Antibody substitutions at a site on Streptomyces isochorismatase

A serine stood at the start of a helix, between an aspartate and a valine, in the middle of this site on Streptomyces isochorismatase. Around it lay charged side chains and small hydrophobic patches, and facing it was an antibody Fv. All structures here were modelled, and every effect on binding came from calculation rather than experiment.

The target: MAMTLAQLRNDVADVLGEDPADIPDDENLVDYGLDSVRLMSLAGRWNRDHGIEVAVTDLSEEPALEKWAVLLGVTG

The starting antibody: VH: QVQLQQPGAELVMPGASVKLSCKASGYTFTSYYIHWVKQRPGEGLEWIGEIFPRNGRTNDNQKFKGKATLTVDKSSSTAYMQLSSLTSEDSAVYYCARVGDILLKEPADDYWGQGTSVTVSS VL: DIQMTQSPSSLSASLGGKVTITCKASQDIYGFLAWYQHKPGKGPRLLIHYAGNLEPGIPSRFSGSGSGRDYSFSISNLEPVDIATYYCLQGILLYTFGAGTKLELK

Numbering ran sequentially along each chain. Residues marked heavy or light belonged to the antibody, and all others to the target. Initially, the heavy chain's first two binding loops covered target Glu18 and the stretch from Asp31 to Arg38, while its third reached Val30 and Ser60. The light chain met Ser36, Val37, Met40 and Val56. Each variant was built on and compared with the best design so far, called the template.

Variant 1. Heavy Ser31→Arg/heavy Leu103→Phe/light Leu93→Asn was computed to be favorable and became the template. Heavy Ser31 had only grazed target Val30 and Asp31, whereas the longer, positive arginine formed a salt bridge with Asp31, a plausible source of the gain. Heavy Phe103 merely brushed Ser36, where leucine had rested against both Ser36 and Val56. Light position 93 gave up a faint contact with Val37.

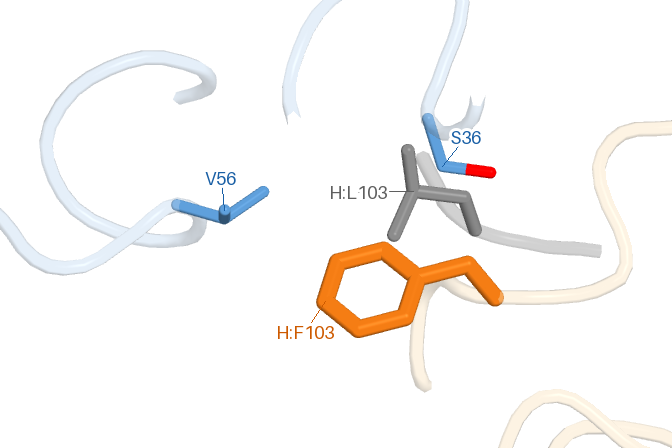
Heavy Leu103→Phe near target Ser36 and Val56, with the old binder laid onto the new pose; the old side chain is gray, the new one orange and the target blue. Dashes in these pictures mark polar contacts in a single prediction; only those that persist from model to model count as bonds in the text.

Variant 2. Heavy Tyr33→Phe/light Gly31→Asn/light Ile92→Leu also had a favorable computed effect and was carried forward. Without its hydroxyl, heavy residue 33 lost hydrogen bonds to target Arg38 and the Gly33 backbone, but its ring lay against Gly33 and Asp35. Heavy Glu50 lost its salt bridge to Arg38. In exchange, heavy Arg57 hydrogen-bonded to the Gly33 backbone, heavy Asn59 to Asp35, and the light Leu92 backbone to Ser36, while heavy Phe103 reached Val30. Light Asn31 made no lasting contact.

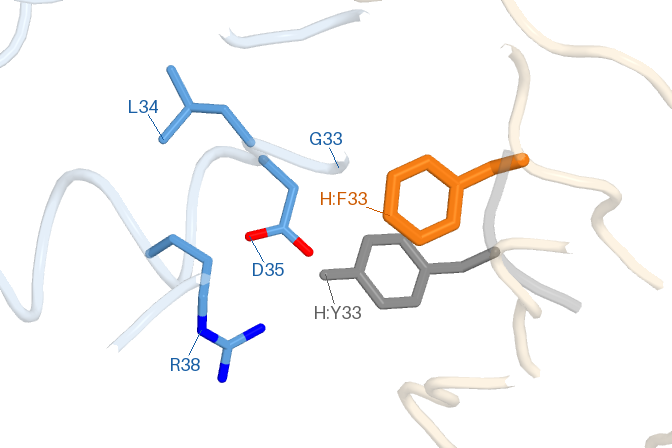
Heavy Tyr33→Phe beside target Gly33, Leu34, Asp35 and Arg38.

Variant 3. Heavy Asp101→Glu/light Phe32→Met/light Gly91→Tyr was computed to be unfavorable. Light Phe32 had covered target Ser36, Val56 and Thr57, a surface that flexible methionine hardly reached. The longer heavy Glu101 also brought negative charge close to Asp31. Either could have contributed, while light Tyr91 kept the backbone hydrogen bond to Ser36.

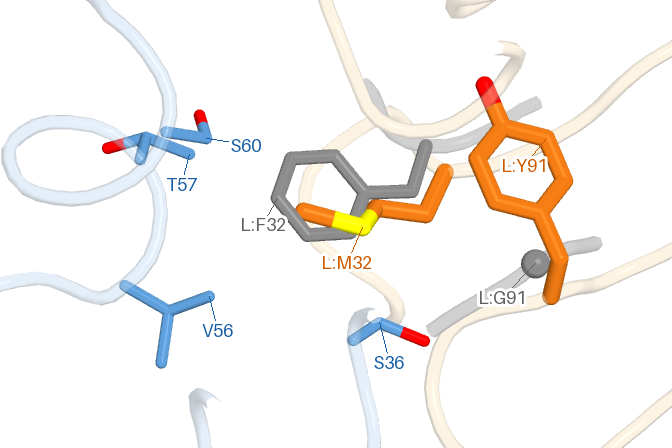
Light Phe32→Met/light Gly91→Tyr near target Ser36, Val56, Thr57 and Ser60.

Variant 4. For heavy Arg31→His/heavy Asn55→His/light Leu92→Tyr, the prediction was unfavorable. Histidine, shorter than arginine and mostly neutral, did not maintain the salt bridge from heavy position 31 to target Asp31. Heavy His55 still bonded to the Leu16 backbone but lost Glu18. Light Tyr92 added contact with Val56, apparently too little to compensate.

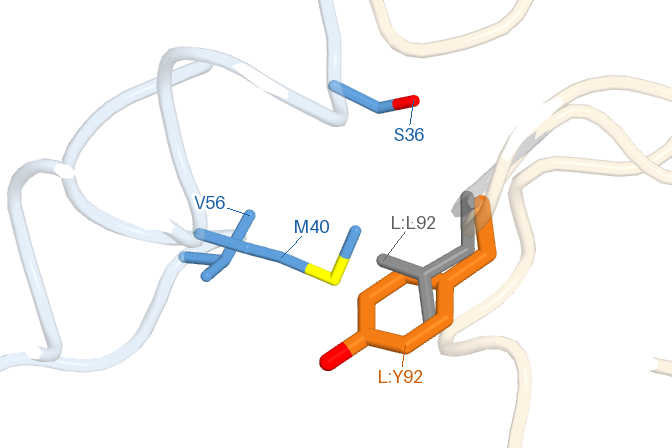
Light Leu92→Tyr with target Ser36, Met40 and Val56.

Variant 5. Heavy Glu50→Arg/light Asn93→Asp/light Leu94→Val was computed to be strongly unfavorable, and no reliable complex emerged. In the template, heavy Glu50 sat near the like-charged target Asp35, light Asn93 lay against Met40, and light Leu94 skimmed Val37. Arginine might have relieved the repulsion from Asp35, but would also have added positive charge near Arg38. Without a trustworthy structure, the cause stayed unresolved.

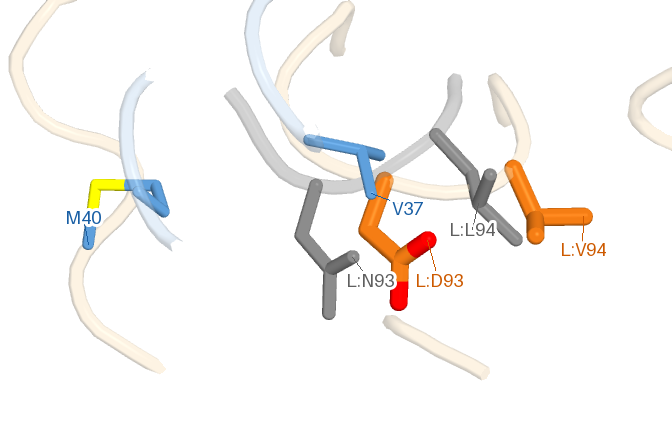
Light Asn93→Asp/light Leu94→Val near target Val37 and Met40.

Variant 6. Heavy Phe52→Pro/heavy Phe103→Leu likewise came out as strongly unfavorable in the calculation, with no dependable placement. Heavy Phe52 had lain over target Tyr32 and Gly33, and heavy Phe103 had by now settled among Val30, Asp35, Leu39 and Ser60. Removing both rings probably cost much close packing, and proline may have distorted its loop. Leucine at heavy 103 had been tolerated in the starting design, so it need not have been the main cause.

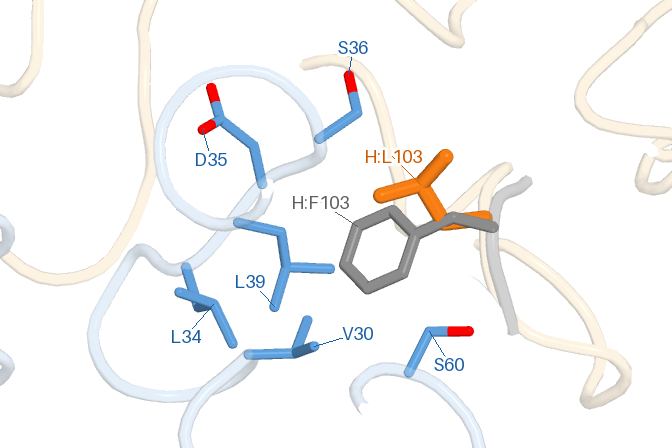
Heavy Phe103→Leu among target Val30, Leu34, Asp35, Ser36, Leu39 and Ser60.

Variant 7. Heavy Arg54→Asn/light Tyr30→Thr/light Gly91→Gln had an unfavorable computed effect. Heavy Arg54 had both lain along target Tyr32 and formed a salt bridge with Glu18; asparagine offered only a hydrogen bond to Glu18. The small light Thr30 lost tyrosine's contact with Thr57, though light Gln91 preserved the backbone bond to Ser36. The salt bridge from heavy Lys105 to Glu61 also disappeared, suggesting a loosening across the site.

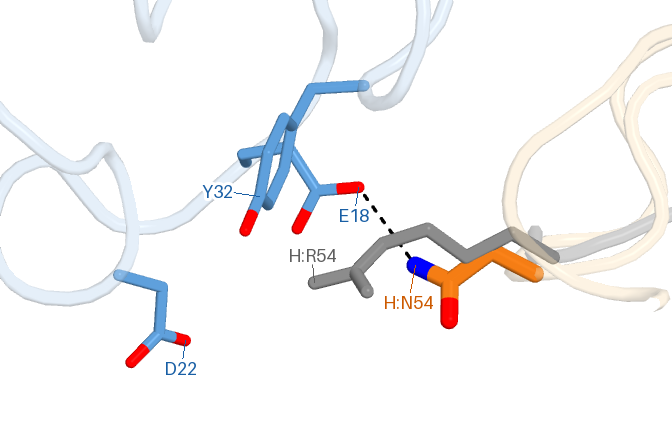
Heavy Arg54→Asn near target Glu18, Asp22 and Tyr32.

Variant 8. The calculation judged heavy Phe33→Leu/heavy Asp101→Glu/light Tyr30→Phe unfavorable. Heavy Leu33 left target Gly33 and scarcely reached Asp35, perhaps because a branched side chain fits that stretch less well than a flat ring. Heavy Glu101 kept Val30 but now lay against Asp35, another acid. Light Phe30 retained only a trace of the contact with Thr57.

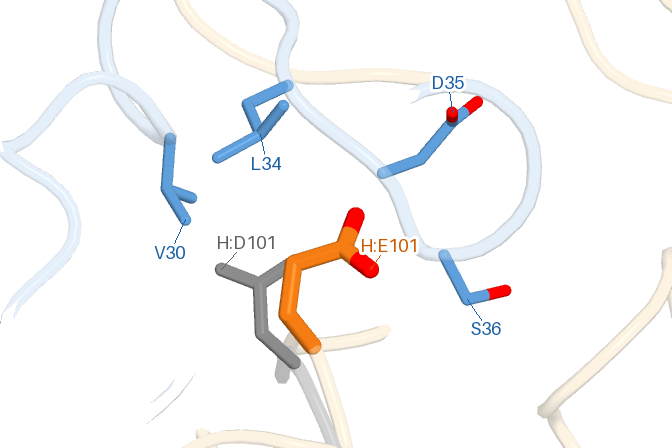
Heavy Asp101→Glu beside target Val30, Leu34, Asp35 and Ser36.

Variant 9. Heavy Phe33→Arg/heavy Arg57→Ile/light Leu94→Trp was computed to be unfavorable, and the antibody shifted on the target. Heavy Arg33 took over the Asp35 salt bridge and Gly33 backbone bond from heavy Arg57, along with its uneasy proximity to Arg38. Heavy Ile57 only brushed Gly17. Light Trp94 sat more fully against Val37, and heavy Glu50 regained Arg38, but heavy Asn59 lost Asp35 and heavy residues 101 and 103 left Val30. Relocating the arginine seemed to cost more than it returned.

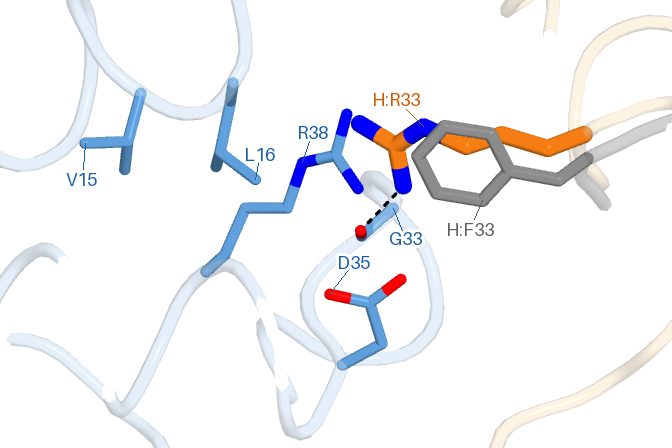
Heavy Phe33→Arg near target Val15, Leu16, Gly33, Asp35 and Arg38, with the old binder laid onto the new pose.

Variant 10. With heavy Arg54→Gln/heavy Asn55→Ile/heavy Asn59→Trp, the computed effect was severely unfavorable, and the complex could not be modelled with confidence. The replaced residues had supplied a salt bridge and a hydrogen bond to target Glu18, plus hydrogen bonds to the Leu16 backbone and Asp35. Neutral or hydrophobic replacements probably left those acids poorly partnered.

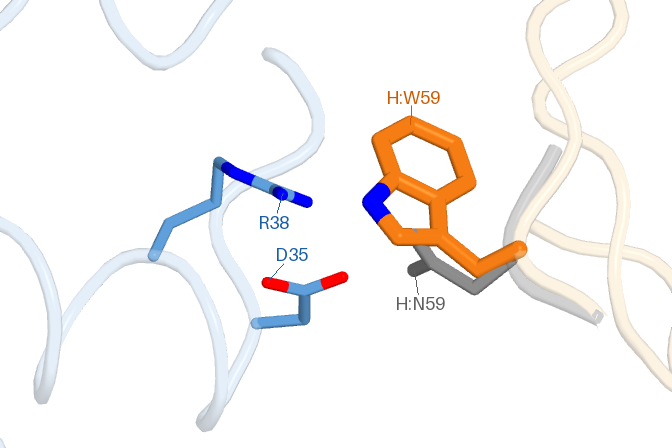
Heavy Asn59→Trp near target Asp35 and Arg38, with the variant laid onto the template's pose.

Variant 11. Heavy Phe33→Ser/heavy Lys105→Asn/light Tyr30→Gln was predicted to be strongly unfavorable and gave no credible binding arrangement. It removed the ring over target Gly33 and Asp35, the positive charge paired with Glu61, and the ring against Thr57. Weakening these separate footholds together may have been too much.

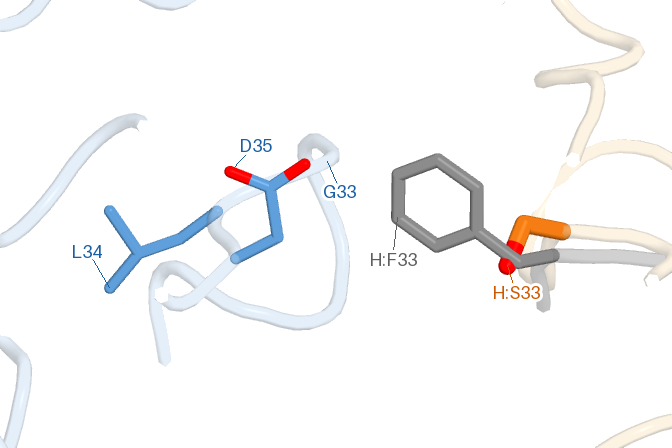
Heavy Phe33→Ser near target Gly33, Leu34 and Asp35, with the variant laid onto the template's pose.

Variant 12. Heavy Val99→Met/light Tyr30→Leu was computed to be favorable and replaced the template. Light Leu30 kept target Thr57 and added Val56, whose hydrocarbon side chain suits an aliphatic partner. That fit may explain why leucine fared differently from threonine, phenylalanine and glutamine, although each came with other substitutions. Heavy residue 99 made no persistent target contact in either form, but could have acted indirectly.

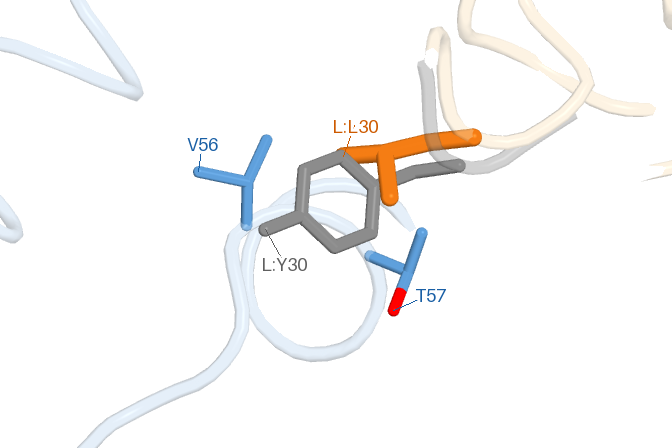
Light Tyr30→Leu beside target Val56 and Thr57.

Variant 13. Heavy Asp101→Ser/heavy Ile102→Leu earned a favorable prediction and was retained. Heavy Ser101 touched target Val30 less than aspartate had, and heavy residue 102 stayed clear of the target. However, heavy Phe103 gained Leu34 and Ser36, and heavy Arg57 came to rest against Arg38. Removing negative charge near an acidic surface may have helped, consistent with the unfavorable predictions for both heavy Glu101 variants.

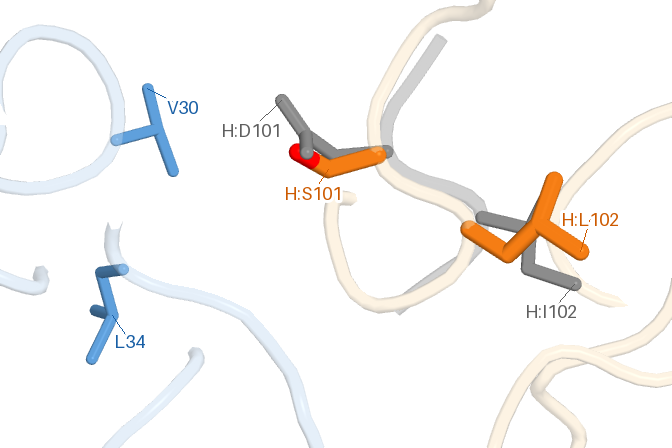
Heavy Asp101→Ser/heavy Ile102→Leu near target Val30 and Leu34.

Variant 14. Heavy Arg31→Lys/heavy Phe33→Leu was computed to be strongly unfavorable. Heavy Lys31 preserved both the packing and the salt bridge with target Asp31. Heavy Leu33 again lost Gly33 and most of its contact with Asp35, and heavy Leu104 slipped off Val30. The missing ring was the likelier cause, though the contacts did not fully explain so large a drop.

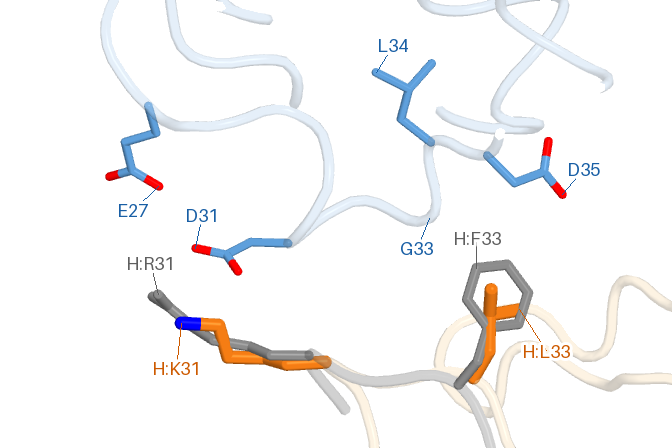
Heavy Arg31→Lys/heavy Phe33→Leu near target Glu27, Asp31, Gly33, Leu34 and Asp35.

Variant 15. Heavy Asn55→Lys/light Asn53→Ile/light Glu55→Gln had a favorable computed effect and was kept. Heavy Lys55 traded asparagine's hydrogen bonds to target Glu18 and the Leu16 backbone for packing and a salt bridge with Glu18, joining heavy Arg54 there. This charge pairing, absent with histidine and unavailable to isoleucine, plausibly outweighed heavy Leu104 losing Val30. Neither light substitution made steady contact.

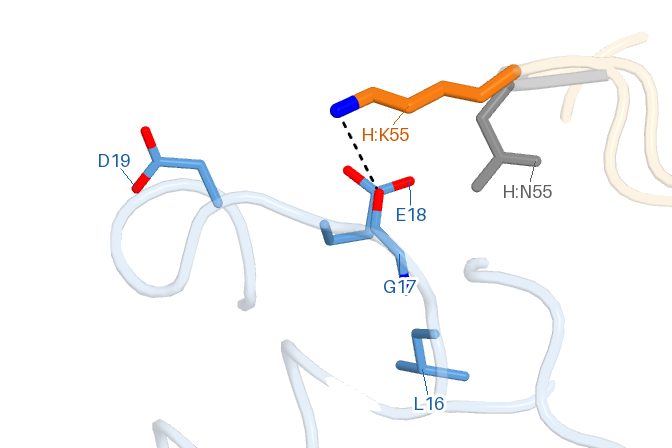
Heavy Asn55→Lys near target Leu16, Gly17, Glu18 and Asp19.

That last variant was the best overall, combining the substitutions of variants 1, 2, 12, 13 and 15. Its interface was modelled with confidence, and its predicted binding was far more favorable than the starting antibody's.

The final antibody: VH: QVQLQQPGAELVMPGASVKLSCKASGYTFTRYFIHWVKQRPGEGLEWIGEIFPRKGRTNDNQKFKGKATLTVDKSSSTAYMQLSSLTSEDSAVYYCARMGSLFLKEPADDYWGQGTSVTVSS VL: DIQMTQSPSSLSASLGGKVTITCKASQDILNFLAWYQHKPGKGPRLLIHYAGILQPGIPSRFSGSGSGRDYSFSISNLEPVDIATYYCLQGLNLYTFGAGTKLELK

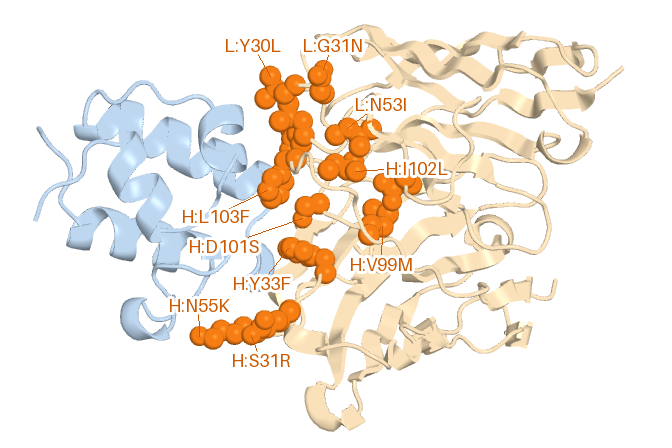
The whole final complex, with the target pale blue, the antibody pale orange and side chains that differ from the start as orange spheres.

Because substitutions always came in groups, each preference remained an inference. The predictions favored positive side chains facing the target's acids: heavy Arg31 at Asp31, heavy Arg54 and Lys55 at Glu18, heavy Arg57 at Asp35, and heavy Lys105 at Glu61. Heavy Asn59, a neutral donor and acceptor, suited the oppositely charged neighbors Asp35 and Arg38.

They also favored aromatic rings at heavy 33 and 52, over the surface around target Gly33, and at heavy 103, among Val30, Leu34, Leu39 and Ser60. Target Val56 and Thr57 were best served by light Leu30 and Phe32. The central Ser36 bonded to the backbone of light 91 and 92, while light Leu92 and Leu94 supplied hydrophobic contact with Met40 and Val37.

The predictions argued against replacing those rings with non-aromatic side chains, especially at heavy 33, against stripping polar partners from target Glu18 and Asp35, and against an acid at heavy 101, where a small, neutral serine was preferred.